Scientist: A lone histidine sits among glutamates and hydrophobic side chains at a largely helical site on this caspase-2-like protein from Haliotis.

The target sequence is: MEAVHRDILRKNHSCLVQAIKHVEEVVDKLVQFEVLTIFMKAEIIEKPRTFFDRVRALLDTLPRRGPQAYTLFCKALEECGEIQAMTLLGLETEYPHGHDDLGGYLCMDSIPLRPRTQFKSGSIPFSLGLCR

The starting nanobody is: QVQLQESGGGLVQPGGSLRLSCAASGSTRYIFEMGWYRQVPGKERELVATITNLGITNFADSARGRFTISRGNAKNTVYLQMNNLKPEDTAVYYCWSENYRTGTGGTWGQGTQVTVSS

Predicted structure:
């Protein structure tokens, strides 16, 4: 993983831990993309005691997973409908600006590019628990 | 597909300045990083500068402090401001972009010549 991408993950670590909702589905996509091995999936999903520690284990493993790891992580987030994590990383989402899930997950110290006052309230739920 | 169009290359004296521009067109929605590489004949392409969609920049040691990189308002254009140019900055400069849907290591422009000579 390139140094700039490692820095993005490091600076947004705590916000990403709070934002990712479907860590096992994201890990399954990363196994499918050959970023993670089946052994690494077991270490990430089965060894940690809490959901948040599983997300931490994922984010701590990715920097060591080759030059395509960040790109394929972004792809996995999009395919799993991880809208909040995608917004933290500045990725375009499929939903209009009326989506409001970010209000509860803002980490004010990590991402100054989109202040809370610029996010419009919306009623369009995005409840995808499934990757494509 | 993404297409990249560079402009702003040319001939400049040592200590001079140039501004390179690159415009992305086509499937630009999924671009998360853009930047500039350069190539001297007989050598491999080397990083000059990149900028993420979050505005986070990365510079080669040779460019740090002399060059700045920025994105345009539409976020599908990238600019490289090159100051205090040296003869060793002479190269073909390539625009580059990375797209998270393809996972293919990015898209390249055609290149623009920058020549720094006294």

How do they meet?

Colleague: Every structure and outcome here is a computer prediction, with nothing measured. That histidine, target His5, hydrogen-bonds to Glu33 in the binder's CDR1. In CDR2, Thr52, Leu54 and Ile56 cover a hydrophobic patch formed by target Val4, Ile8 and Leu89. In CDR3, Tyr100 lies against target Cys74, Glu78 and Leu91, while Arg101 pairs with target Glu78 and Glu94.

Scientist: Is G55L+I56G, in CDR2, predicted to strengthen or weaken binding?

Colleague: Predicted to strengthen it, so this becomes the working design. Position 55 has no lasting contact either way, and Gly56 gives up most of the isoleucine's packing. Binder Asn53 also stops packing against target Gly90, but binder Thr52, Glu98 and Tyr100 gain contacts with target Val4, Thr71 and Met86, respectively. The loops may settle differently, though neither mutation can be credited alone.

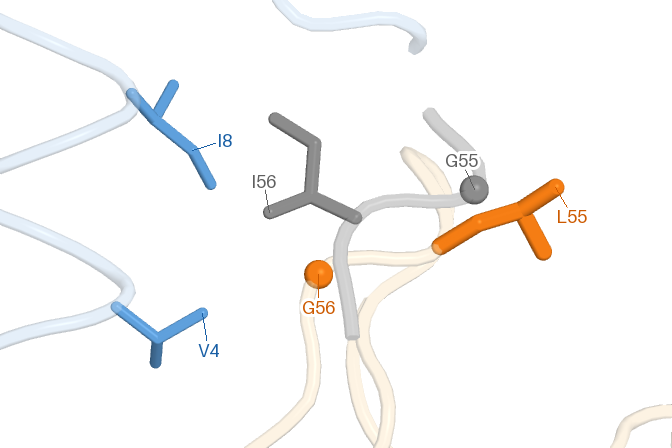
G55L+I56G, with old side chains in gray, new ones in orange, and target Val4 and Ile8 in blue. Only one of the repeated predictions is pictured each time, with dashes for its possible hydrogen bonds; the text counts only contacts that most of the models share.

Scientist: Up, down or flat: predicted binding after N99G?

Colleague: Far down. Asn99 in CDR3 only grazes target Thr71, yet the variant has no reliable bound arrangement. That contact explains little; perhaps glycine makes the loop too flexible.

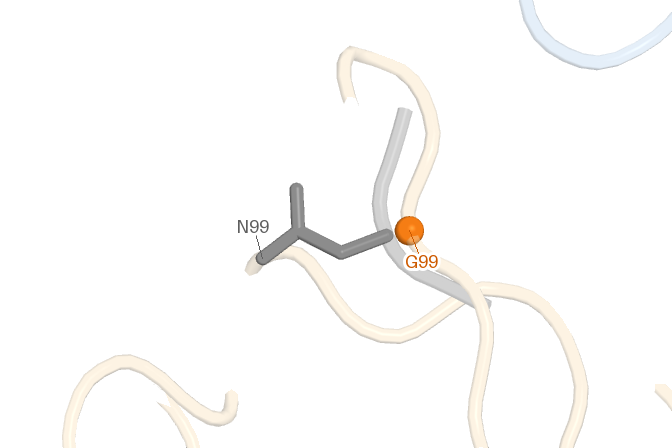
N99G overlaid on the earlier pose, with no target residue near enough to draw.

Scientist: Might N58R make this a weaker binder?

Colleague: It is predicted to be stronger, in fact, and the mutation is kept. Asn58 in CDR2 hardly reaches target Glu2. The longer, positive arginine forms a salt bridge with it and rests against both Glu2 and Val4, which probably accounts for the gain.

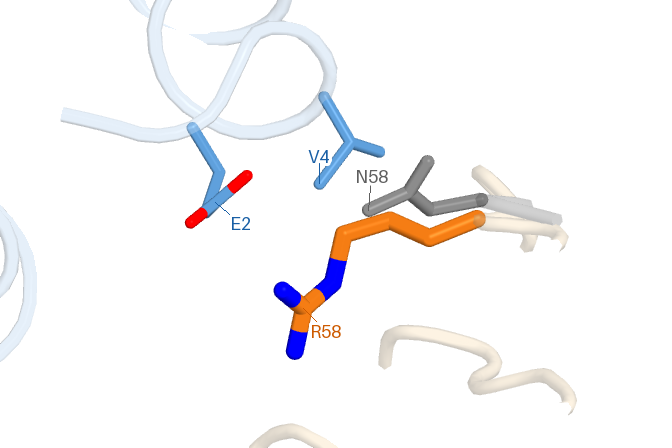
N58R beside target Glu2 and Val4.

Scientist: How does T104S+G105T affect the favorability of binding?

Colleague: It drops sharply in the prediction. Both original CDR3 residues brush target Gln68, and the variant cannot be placed with confidence. Losing threonine's methyl group or glycine's backbone freedom could disturb the loop, but the two effects aren't separated.

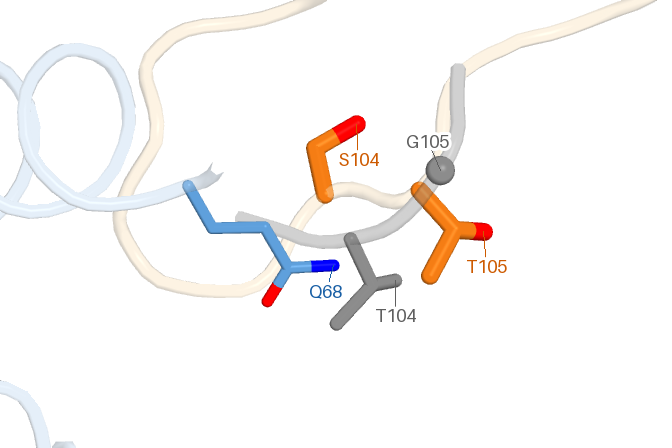
T104S+G105T overlaid on the earlier pose, near target Gln68.

Scientist: Which better describes T52L, a stronger binder than the working design or a weaker one?

Colleague: A much weaker one, as modelled. Thr52 in CDR2 sits against target Val4, and with leucine no convincing complex emerges. Although the patch is hydrophobic, there may be too little room for a larger side chain.

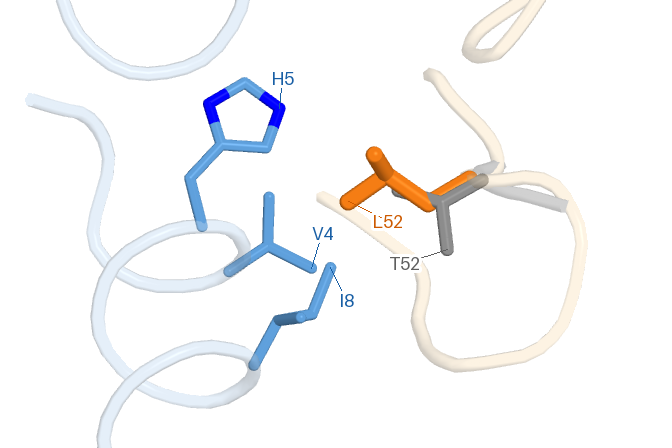
T52L overlaid on the earlier pose, with target Val4, His5 and Ile8.

Scientist: Should L54A strengthen or weaken binding?

Colleague: It is predicted to weaken it greatly. Leu54 in CDR2 spans target Ile8 and Leu89, whereas the alanine variant has no dependable pose. A methyl group is probably too short to cover those two nonpolar side chains.

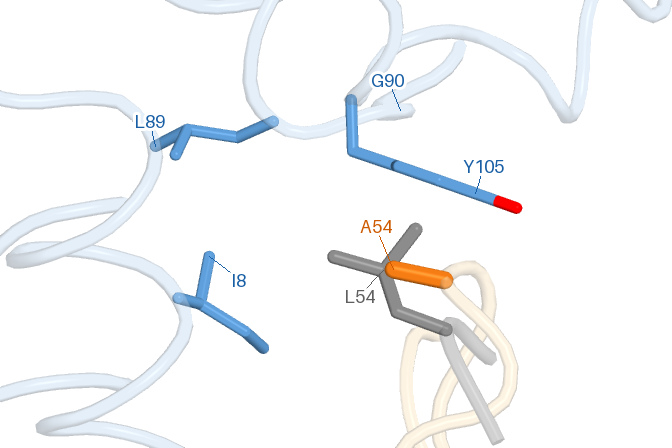
L54A with target Ile8, Leu89, Gly90 and Tyr105.

Scientist: Is binding up, down or flat after Y100F+G103R?

Colleague: Predicted binding is far down. In CDR3, Tyr100 hydrogen-bonds to the backbone of target Glu92, and Gly103 skims target Gln68, Thr71 and Leu72. The variant's placement is uncertain. Phenylalanine lacks tyrosine's hydroxyl and arginine adds bulk and charge, so either or both could be responsible.

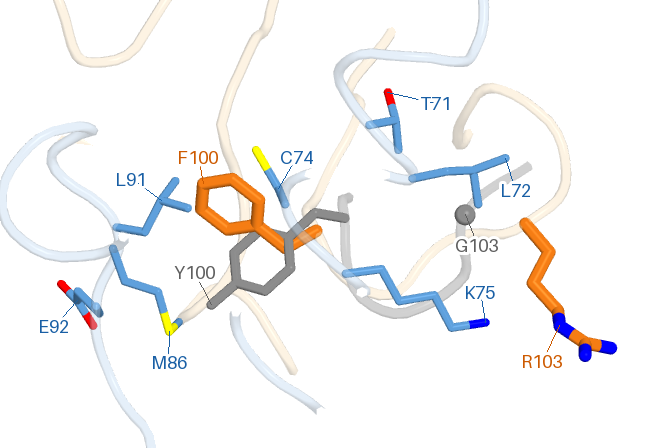
Y100F+G103R overlaid on the earlier pose, with target residues including Thr71, Leu72, Cys74, Leu91 and Glu92.

Scientist: Could you tell me whether Y30G makes a weaker binder?

Colleague: A far stronger one is predicted, and Gly30 joins the working design. Tyr30 in CDR1 only grazes target Glu78, and glycine only grazes target Glu92. The gains come elsewhere: binder Arg29 forms a salt bridge with target Glu94, and binder Tyr100 a hydrogen bond with target Glu78. Removing a bulky side chain may let the loops fit better, though that doesn't establish how much either new bond matters.

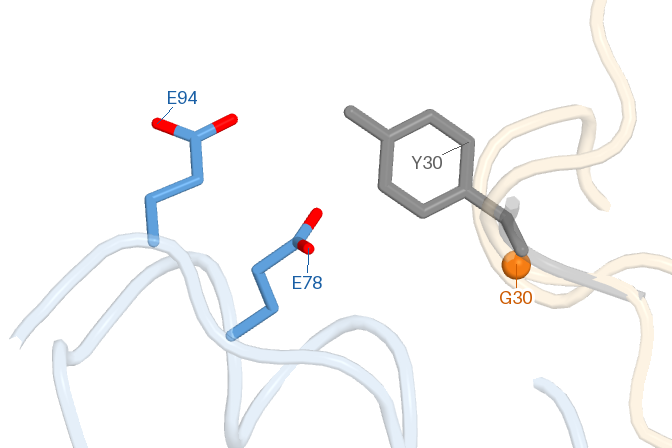
Y30G near target Glu78 and Glu94.

Scientist: What does G30R do to the favorability of binding?

Colleague: It falls steeply in the model. Glycine's light touch on target Glu92 gives way to a complex with no trustworthy arrangement. Even with glutamates nearby, this position seems to need smallness or flexibility more than positive charge.

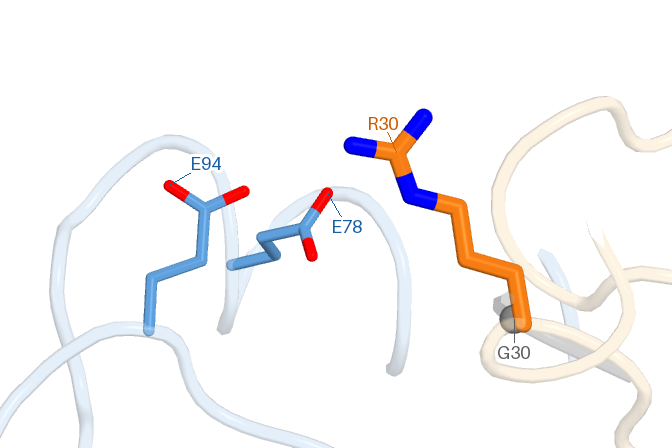
G30R overlaid on the earlier pose, near target Glu78 and Glu94.

Scientist: Is R29T better described as stronger or weaker than the working design?

Colleague: Neither; predicted binding is about equivalent, and Arg29 stays. This CDR1 arginine lies along target Glu92 and Glu94 and pairs with the latter, while threonine scarcely reaches Glu92. The salt bridge apparently adds little, perhaps because water serves those charges nearly as well.

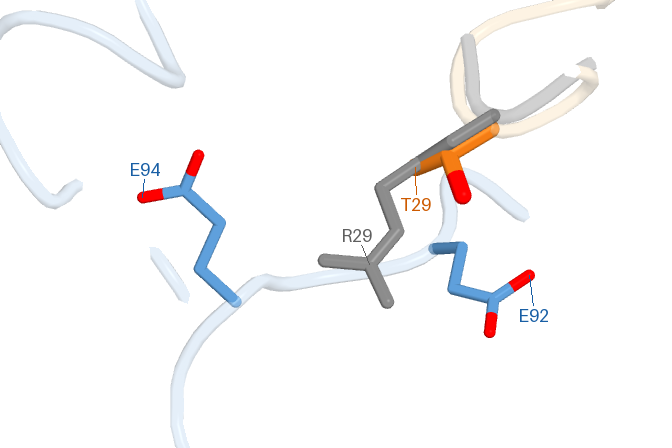
R29T beside target Glu92 and Glu94.

Scientist: Is G30Y+T104I expected to strengthen or weaken binding?

Colleague: Expected to weaken it considerably. Ile104 keeps the packing that Thr104 now makes against target Gln68 and Leu72. The restored Tyr30 just brushes target Glu94, and both bonds gained with Y30G disappear. Given that earlier result, tyrosine is the likelier cause, although T104I isn't tested alone.

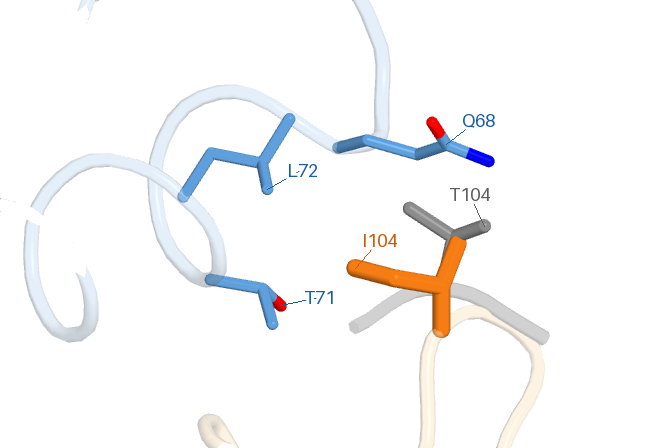
The T104I mutation with target Gln68, Thr71 and Leu72.

Scientist: And after E33L+T104L: up, down or flat?

Colleague: Far down, by prediction. Leu33 trades the hydrogen bond to target His5 for packing against target Val4. Leu104 only skims target Gln68 and Thr71, losing threonine's closer fit. Other contacts shuffle: binder Phe32 swaps target Thr71 for Leu91, binder Thr52 leaves Val4, and binder Asn53 loses its hydrogen bond to the backbone of target Leu89. New CDR2 packing against target Gly90 apparently doesn't compensate, and either mutation could contribute to the loss.

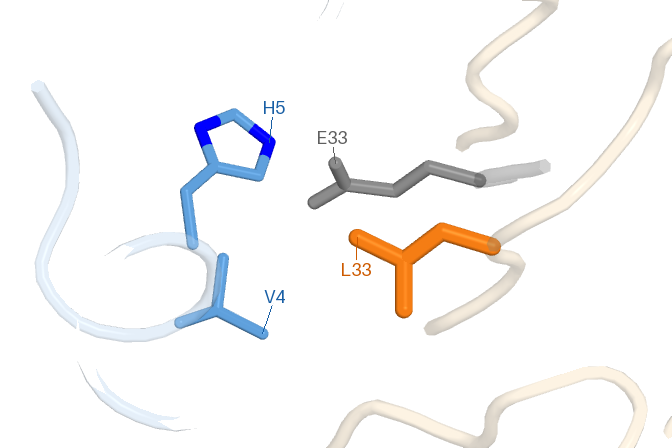
The E33L mutation with target Val4 and His5.

Scientist: I wonder whether E33R makes a weaker binder.

Colleague: Yes, a much weaker one in the model. Arg33 forms a salt bridge with target Glu2 in place of the bond to His5. Binder Thr104 gains a hydrogen bond to target Gln68, but binder Arg58 loses its packing against Glu2 and Val4. The histidine bond may be valuable, and the two arginines may compete for one spot.

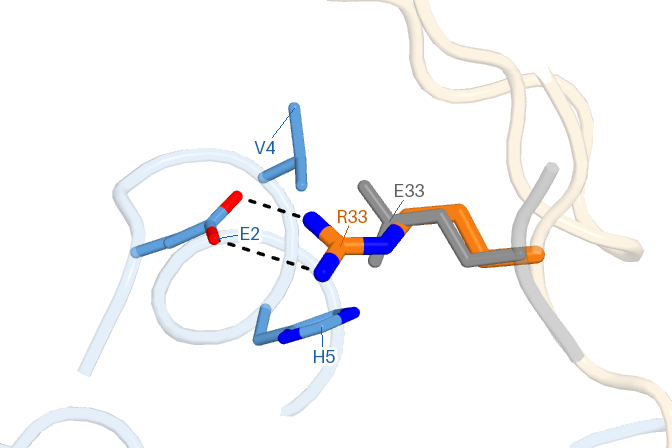
E33R with target Glu2, Val4 and His5.

Scientist: How is the favorability of binding affected by R58H?

Colleague: The computed favorability goes down a long way. Histidine holds no lasting contact, so the salt bridge to target Glu2 and the packing around Val4 vanish. Like the original asparagine, it is shorter than arginine, and it is mostly uncharged, suggesting that reach and charge matter here.

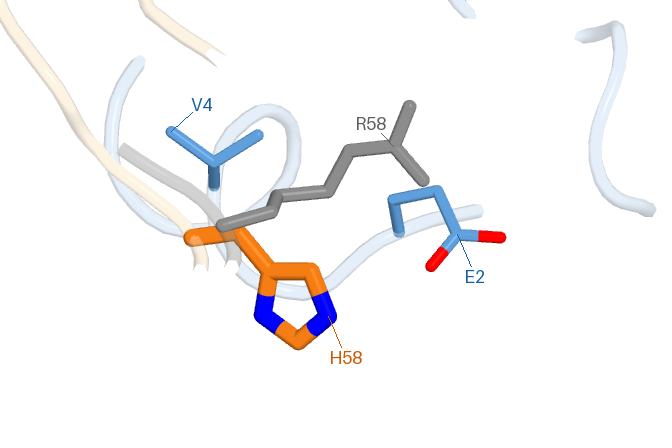
R58H beside target Glu2 and Val4.

Scientist: Which fits G103K, stronger or weaker than the working design?

Colleague: Neither; it is predicted to bind about equally, so Gly103 remains. Glycine brushes target Thr71, and lysine finds no steady partner. This CDR3 position can apparently accept a long side chain without gaining from it.

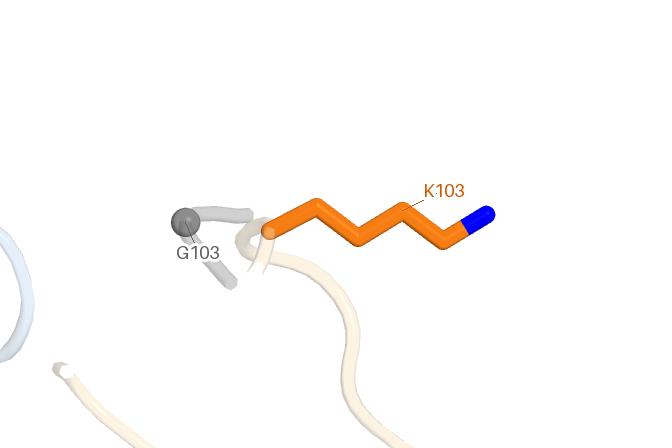
G103K, with no target residue near enough to draw.

Scientist: Does R29A strengthen or weaken predicted binding?

Colleague: Neither; predicted binding stays about the same, and the working design is unchanged. Alanine loses the salt bridge to target Glu94 and only grazes Glu92. Together with the threonine variant, this suggests that the arginine is dispensable.

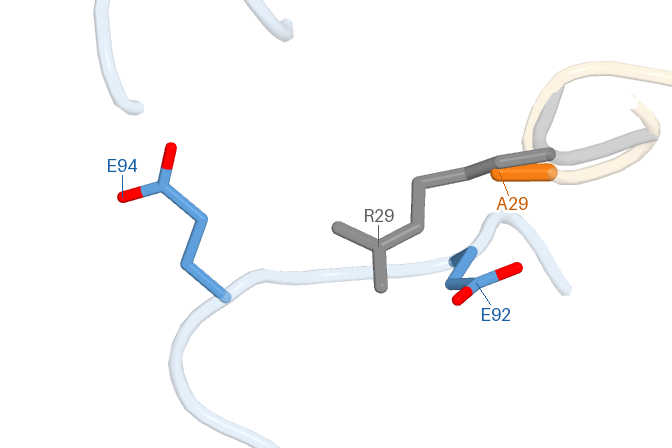
R29A beside target Glu92 and Glu94.

Scientist: Up, down or flat after Y100R?

Colleague: Sharply down, as predicted binding goes. Tyr100 nestles among target Thr71, Cys74, Glu78 and Leu91, hydrogen-bonding to Glu78 and the Glu92 backbone. With arginine, no reliable pose appears. Its charge might suit Glu78, but a flexible chain probably cannot replace the ring and its hydroxyl.

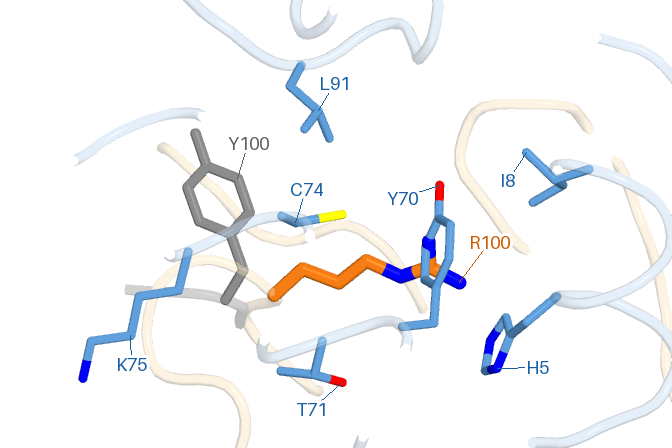
Y100R overlaid on the earlier pose, with target residues including Tyr70, Thr71, Cys74 and Leu91.

Scientist: Which design comes out best overall?

Colleague: The one carrying Y30G+G55L+I56G+N58R. It has a confidently modelled interface and is predicted to bind far better than the starting nanobody.

Its sequence is: QVQLQESGGGLVQPGGSLRLSCAASGSTRGIFEMGWYRQVPGKERELVATITNLLGTRFADSARGRFTISRGNAKNTVYLQMNNLKPEDTAVYYCWSENYRTGTGGTWGQGTQVTVSS

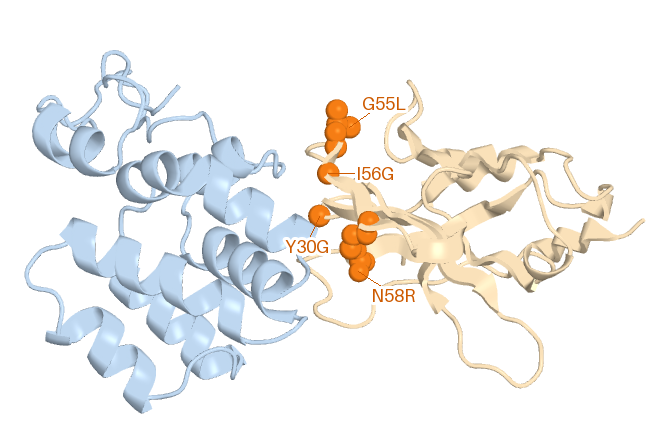
The final complex, with the target pale blue, the binder pale orange, and side chains that differ from the start as orange spheres.

Scientist: So what does this target want from a binder?

Colleague: The predictions favor closely fitted packing supported by well-placed polar contacts. On the binder, that means leucine at 54 for target Ile8 and Leu89, a compact threonine at 52 for target Val4, and tyrosine at 100 for the surface around target Cys74 and Glu78. They favor glutamate at 33 for target His5 and arginine at 58 for target Glu2. Glycine at 30 and asparagine at 99 are preferred despite little contact, possibly for loop shape, and Leu55 with Gly56 is supported only as a pair. Binder Phe32, Asn53 and Arg101 also line the interface, but no variant tests them.

The predictions argue against adding bulk at 30 or 52, shortening 54 or 58, and placing arginine wherever a glutamate is near, since it fares badly at 30, 33 and 100. Binder positions 29 and 103 look more forgiving, and at 29 even a salt bridge can go with little change in predicted binding.